Reshaping a nanobody interface with BioD

A tryptophan on a helix, next to a glycine-rich loop, is the landmark of our site on the ATP-dependent dethiobiotin synthetase BioD from Puniceicoccales.

The target reads: MPTVFITANDTGVGKTWVTTSVARILVRQGATVQVVKPVETGVASGEFGDAELVGAALQERVALQGKVTVHTLHRYALPMAPVESALREGATLDFDELVSELQALPNCDWRIIEGAGGLAVPLSTGETPRDWADFAQAIDADFVALVIEDRLGAINQARLLAHYAKAKSLNAGWWLNQPQPNVPAAVREVNESALADLNFPLWAAQDYCAELPRRLEAPWLMS

The binder, a nanobody, starts as: QVQLQESGGGLVQAGGSLRLSCAASGYDFDLLVLGWYRQAPGKEREFVAAIFGDVFVSYADSVKGRFTISRDNAKNTVYLQMNSLKPEDTAVYYCAAANLGFQKKRYWGQGTQVTVSS

Predicted structure:
Amino acid sequence: MPTVFITANDTGVGKTWVTTSVARILVRQGATVQVVKPVETGVASGEFGDAELVGAALQERVALQGKVTVHTLHRYALPMAPVESALREGATLDFDELVSELQALPNCDWRIIEGAGGLAVPLSTGETPRDWADFAQAIDADFVALVIEDRLGAINQARLLAHYAKAKSLNAGWWLNQPQPNVPAAVREVNESALADLNFPLWAAQDYCAELPRRLEAPWLMS
Amino acid sequence: QVQLQESGGGLVQAGGSLRLSCAASGYDFDLLVLGWYRQAPGKEREFVAAIFGDVFVSYADSVKGRFTISRDNAKNTVYLQMNSLKPEDTAVYYCAAANLGFQKKRYWGQGTQVTVSS
């Protein structure tokens, strides 16, 4: 089963918007898509979770209903890192159990997995904690989208993230996502040029809240 | 920038009804996750209801079956119909909005007081 892992340098960079765009492209190509949020933090009982909003957005904006399923494996109300939220709510987040839970989900044409926070956020305790990069390896993710906010400062964040993603041997590519309407075009153009030459291919550049990327070069999304 | 203006709060006897309104401006209303939160004296702000699109709604357990969230896209307005009100519903009610994928970067209204007398 083709598997895409959506991750980032930080929380709040628009991973869920990118997840929605990837799912929309694949559904429009005729695929069934499974959207998974393995761990969600900072979501009170009754609030919409990120995976649920992806499902809702696609049913409102895509003619092909019934092609998207959504799963949230663990949900914590406290707005903290996954391990800490679980601990404070009387639960234990177990990395190997999380991998097993994901792998037990039903088959579909594509699985899209959205991480919580950035790539190096821990998912276990102990002397050598495992993180989302280790999770992407353990599930053998076919593609890892590295979401970076398309703004001043993006190049620093991308260089740091690239070093870690390369050390983990991830099959990754950049997804630049404009975080607000007023990012100067010159900044965005420089970011695109710089990231295209930075260890991984540039798969997409997406304007603020655009339904689809302005620039889409991910081979696995091209039909 | 999204701007939110609540109205419709007031004093009501237990068992009564109120309808809150929230007019939204400044962004594409169709792209927003809209909701209501409330804060009682001495308590933290809590979730009440949310709506995305025309049909995707969610409610806190404490209000399910009594409150109804709805929206009017032509007026860029979200509503909270509150029926069978109880004294424990007394709070300042806040309208909230967020873009899809940026839910933790919510925009807030100034709030409207709802007081339910016993």

Every structure and verdict on binding here is a computed prediction, untested by experiment. Residues are numbered sequentially along each chain, not by an antibody scheme. Each candidate is made from, and compared with, the working design, the best so far.

The binder's Asp30, in CDR1, only grazes the target's Arg61. If the binder carried D30S, would predicted binding get stronger? No, it stays about the same, and the replacement is left behind. Serine finds no steady partner, and the aspartate apparently contributes little.

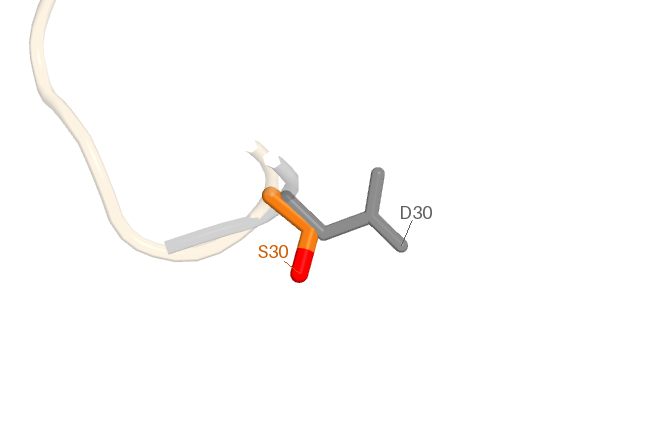
D30S, with the old side chain gray and the new one orange; target residues, blue in close-ups, are too distant to appear here. These views use one predicted model apiece and draw its polar contacts as dashes; a bond that most other predictions lack is treated as absent in the text.

In CDR2, Phe52 rests on the target's helical Leu53, Ala56 and Ala57, while Leu100 in CDR3 meets the target's Trp17 and Leu53. Tighter or looser after F52P and L100V? Far looser, by prediction, and neither is kept. The candidate has no reliable pose to inspect. Both hydrophobic side chains shrink and proline may distort CDR2, but we cannot apportion blame.

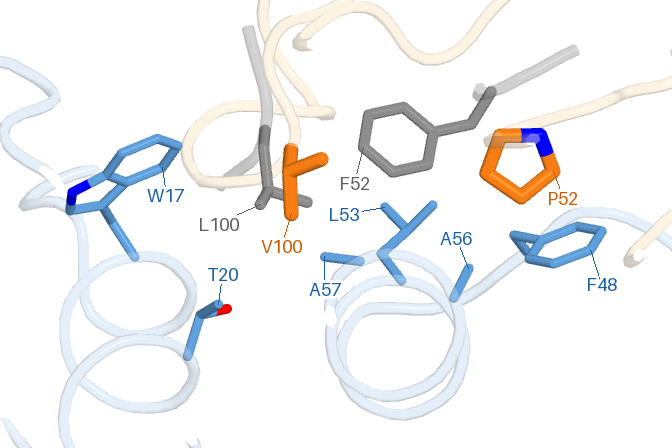
F52P and L100V, with target residues including Trp17, Leu53, Ala56 and Ala57.

Near Phe52 and its helix contacts, the binder's Val55 brushes the target's Glu60. Can you tell me whether F52L with V55N improves affinity? No, predicted affinity drops, so the working design stands. Leucine keeps the target's Ala56 and Ala57 but misses Leu53, while asparagine still only brushes Glu60. The lost packing is a plausible cause, though not an isolated one.

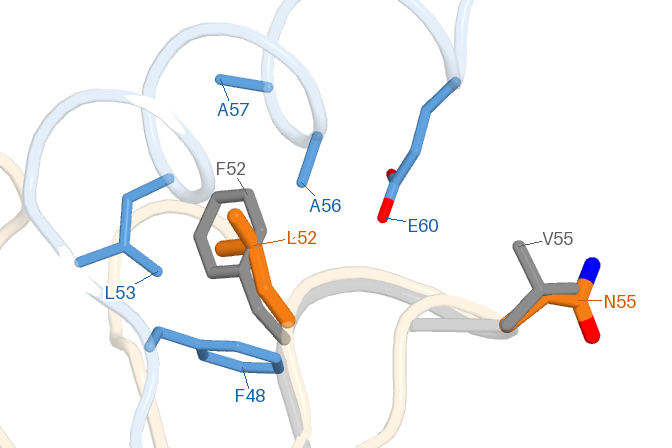
F52L and V55N beside the target's Leu53, Ala56, Ala57 and Glu60.

Phe102 in CDR3 lies against the target's loop residue Gly14. Is F102L enhancing, neutral or detrimental? Detrimental to modelled affinity, and we discard it. Leucine settles on the target's Pro179 instead. Contacts shift elsewhere: binder Lys104 gains a salt bridge to target Asp50, but binder Gln103 loses its hydrogen bond to the backbone of target Phe48. Perhaps a flat ring suits the glycine-rich loop better than a branched chain.

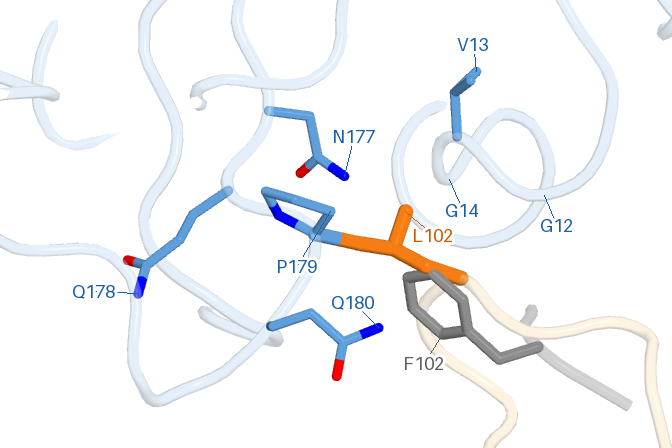
F102L among the target's Gly12, Val13, Gly14 and Pro179.

Now pair that replacement of the ring on Gly14 with one at CDR2's Ile51, which hardly reaches the target's Phe48. In short, what should I51V with F102L do? The pair is expected to diminish binding, and is dropped. Valine remains marginal, and leucine only skims the target's Gly12, Val13 and Pro179. Since F102L also loses alone, it is the likelier cause.

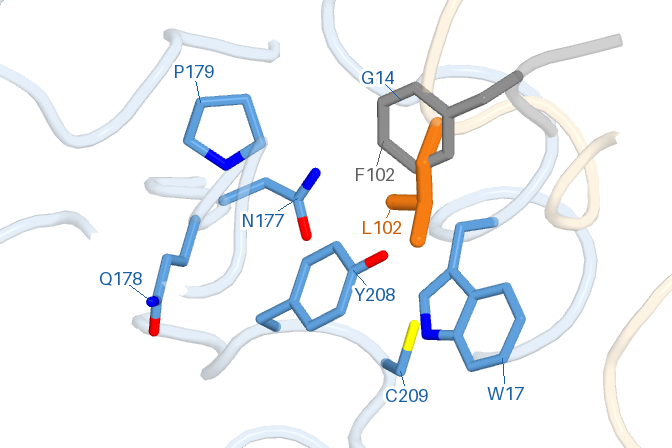
F102L with the target's Gly14, Trp17, Pro179, Tyr208 and Cys209.

Phe56 in CDR2 covers the target's Phe48, Ala56, Gln59 and Glu60. If we swap in F56W, does the binder hold on any differently? Yes, its predicted hold weakens, so the working design is unchanged. Tryptophan touches the same residues, leaving the loss unexplained by contacts.

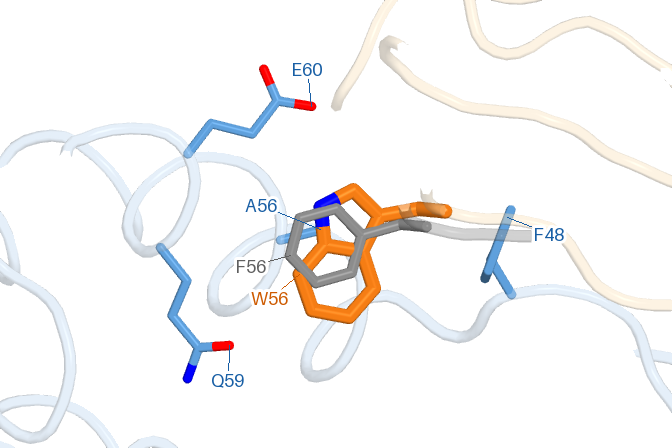
F56W against the target's Phe48, Ala56, Gln59 and Glu60.

Take that same Phe56 together with CDR1's Leu31, which leans on the target's Trp17. Would L31Y with F56L strengthen binding? Yes, computed binding is stronger, and this becomes the working design. Tyr31 keeps Trp17 and adds a hydrogen bond to the target's Glu211. Leu56 sits against the target's Phe48, Glu52 and Ala56, and the binder's Phe52 now reaches Phe48 too. Either the added hydroxyl or the rearranged CDR2 packing could be responsible.

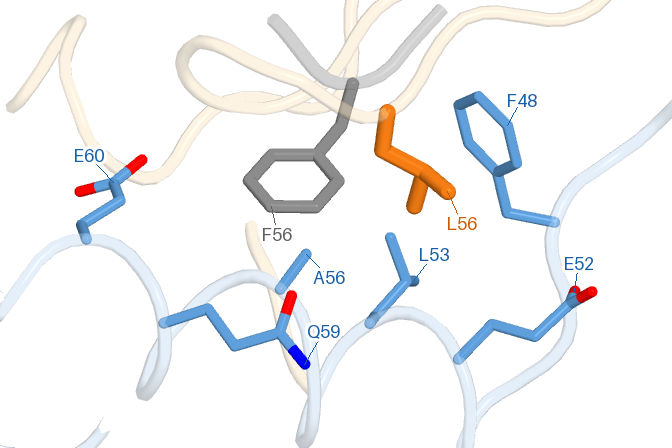
F56L with the target's Phe48, Glu52, Leu53 and Ala56.

The binder's Gly53, in CDR2, makes only glancing contact with the target's Glu60. Tighter or looser after G53L? Tighter in the prediction, and we carry it forward. The leucine itself just grazes the target's Ala56 and Ala57, but binder Val55 now meets target Ala56, and binder Leu56 meets target Leu53. The benefit may be indirect, through better seating of the loop.

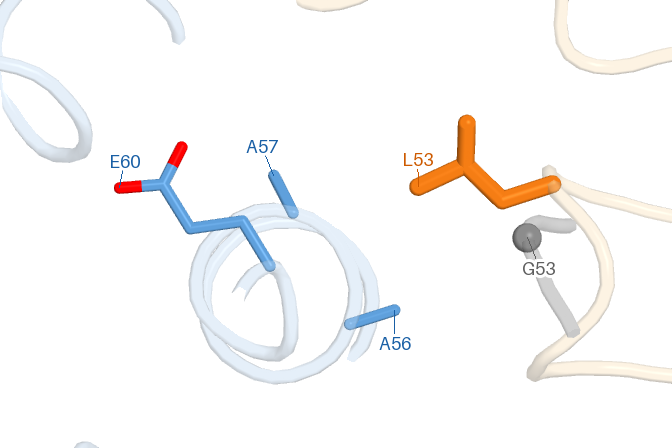
G53L near the target's Ala56, Ala57 and Glu60.

Gly101 in CDR3 lightly touches the target's Gly12, Gly14, Lys15, Thr16 and Trp17. Would you say G101L improves affinity? Yes, modelled affinity improves, and the replacement joins the working design. Leucine nestles against the target's Thr16, Trp17 and Leu53, with a hydrogen bond between its backbone and that of Trp17. Next door, binder Phe102 gains packing against Trp17 and a backbone hydrogen bond to Gly14. Filling this space seems to outweigh losses such as the hydrogen bond from binder Asn99 to target Tyr208.

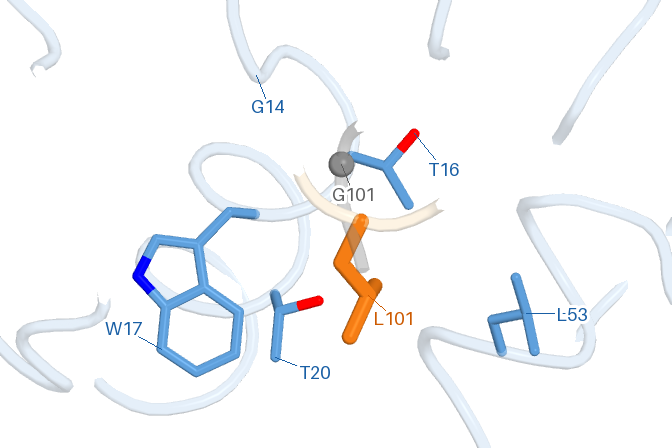
G101L among the target's Gly14, Thr16, Trp17, Thr20 and Leu53.

The binder's Phe52 now contacts the target's Phe48, Leu53 and Ala56, and its Phe102 contacts the target's Gly14, Trp17, Tyr208 and Cys209. How would you classify F52V with F102R: enhancing, neutral or detrimental? Strongly detrimental to predicted binding, so both phenylalanines stay. Valine keeps the same partners, whereas arginine loses the ring's packing and the backbone hydrogen bond. That casts suspicion on F102R without clearing F52V.

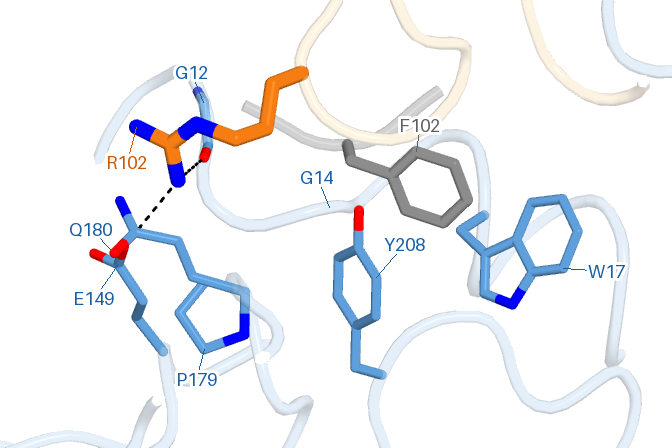
F102R with the target's Gly12, Gly14, Trp17, Pro179, Gln180 and Tyr208.

Return to the binder's Leu101, lodged against the target's Thr16, Trp17 and Leu53. Briefly, what do you expect of L101R? It is expected to diminish binding, and is set aside. Arginine touches the target's Trp17 and Cys209 but gives up Thr16, Leu53 and the backbone hydrogen bond. A long, charged chain probably fits this largely nonpolar spot poorly.

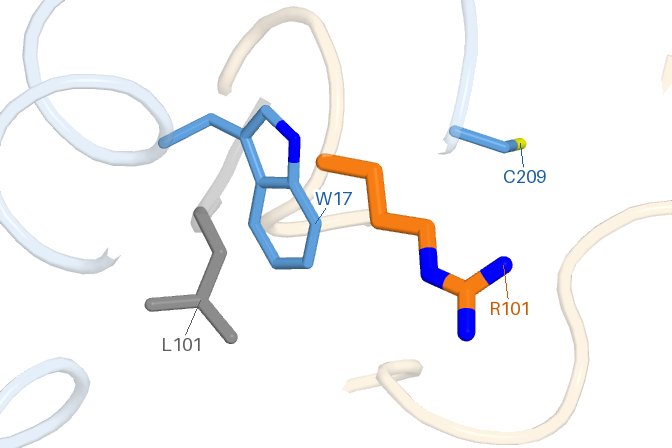
L101R beside the target's Trp17 and Cys209, with the old binder laid onto the new pose.

Gln103 in CDR3 now lies along the target's Pro179 and Gln180, hydrogen bonding to the latter. Does Q103M change the binder's hold? Not really; the prediction is much as before, and glutamine stays. Methionine retains only the packing against Gln180, suggesting that the hydrogen bond is dispensable.

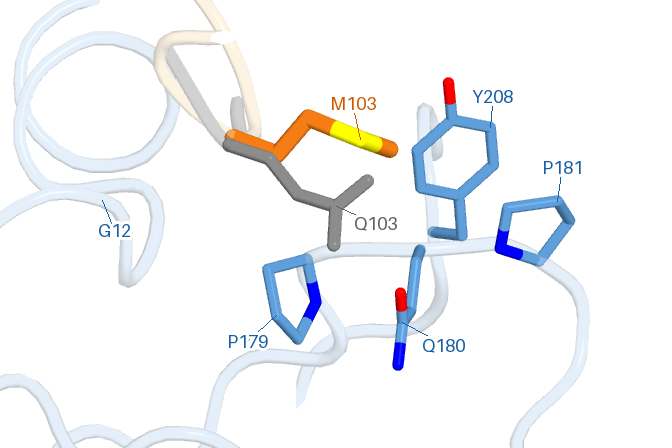
Q103M near the target's Pro179, Gln180 and Pro181.

Tyr27 in CDR1 rests on the target's Pro181. If the binder carried Y27Q, would binding get stronger? No, computed binding stays about level, and we keep tyrosine. Glutamine scarcely reaches the target's Pro181 and Tyr208, so the ring's contact appears to matter little.

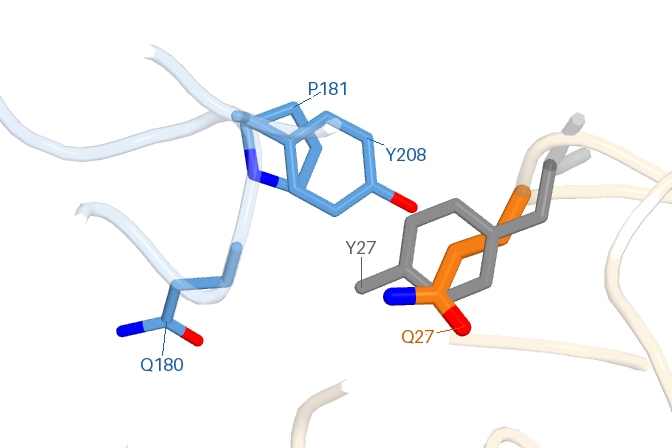
Y27Q near the target's Gln180, Pro181 and Tyr208.

Suppose a small polar residue takes the place of binder Leu101 against the target's Thr16, Trp17 and Leu53. Tighter or looser after L101T? Looser, as modelled, so leucine remains. Threonine still touches Trp17, but its backbone bonds to the target's Gly14 instead, and it misses Thr16 and Leu53. It probably lacks the nonpolar reach to span them.

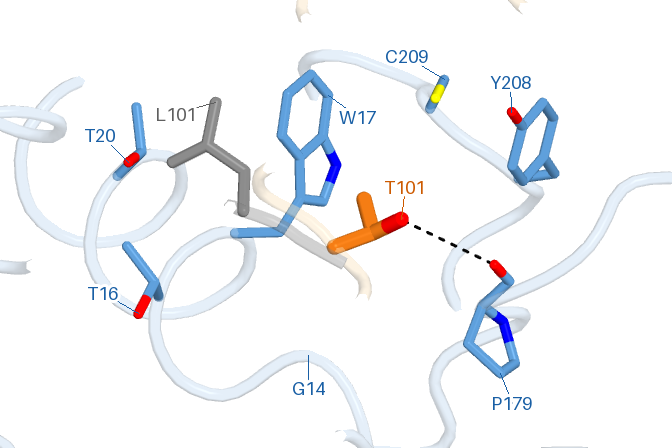
L101T with the target's Gly14, Thr16, Trp17 and Cys209.

The best design overall carries L31Y, G53L, F56L and G101L, and is predicted to bind far better than the start, with a confidently modelled interface.

Its sequence is: QVQLQESGGGLVQAGGSLRLSCAASGYDFDYLVLGWYRQAPGKEREFVAAIFLDVLVSYADSVKGRFTISRDNAKNTVYLQMNSLKPEDTAVYYCAAANLLFQKKRYWGQGTQVTVSS

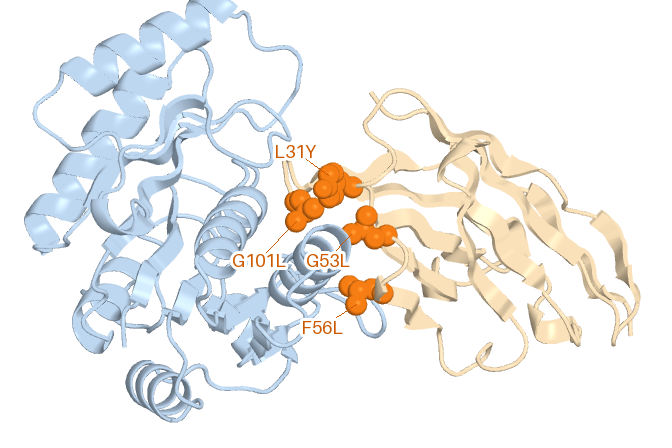
The final complex, with the target pale blue, the binder pale orange and side chains that differ from the start as orange spheres.

So what does this target want? Around its Trp17, the predictions favor leucine at binder position 101 and phenylalanine at 102, both combining nonpolar packing with backbone hydrogen bonds. The binder's Tyr31 flanks the same tryptophan, though its Glu211 bond does not persist and its benefit cannot be separated from that of F56L.

Over the target's Phe48 and the adjoining helix, they favor a hydrophobic CDR2, with Phe52 and leucines at 53 and 56, the former ending up against target Glu60. Salt bridges from binder Lys104 and Arg106 to target Asp50 and Glu47, respectively, accompany this packing but go untested. Binder positions 27, 30 and 103 tolerate the replacements tried. The predictions argue against arginine or threonine at 101, tryptophan at 56, and giving up the ring at 102 or, on the evidence of paired replacements only, at 52.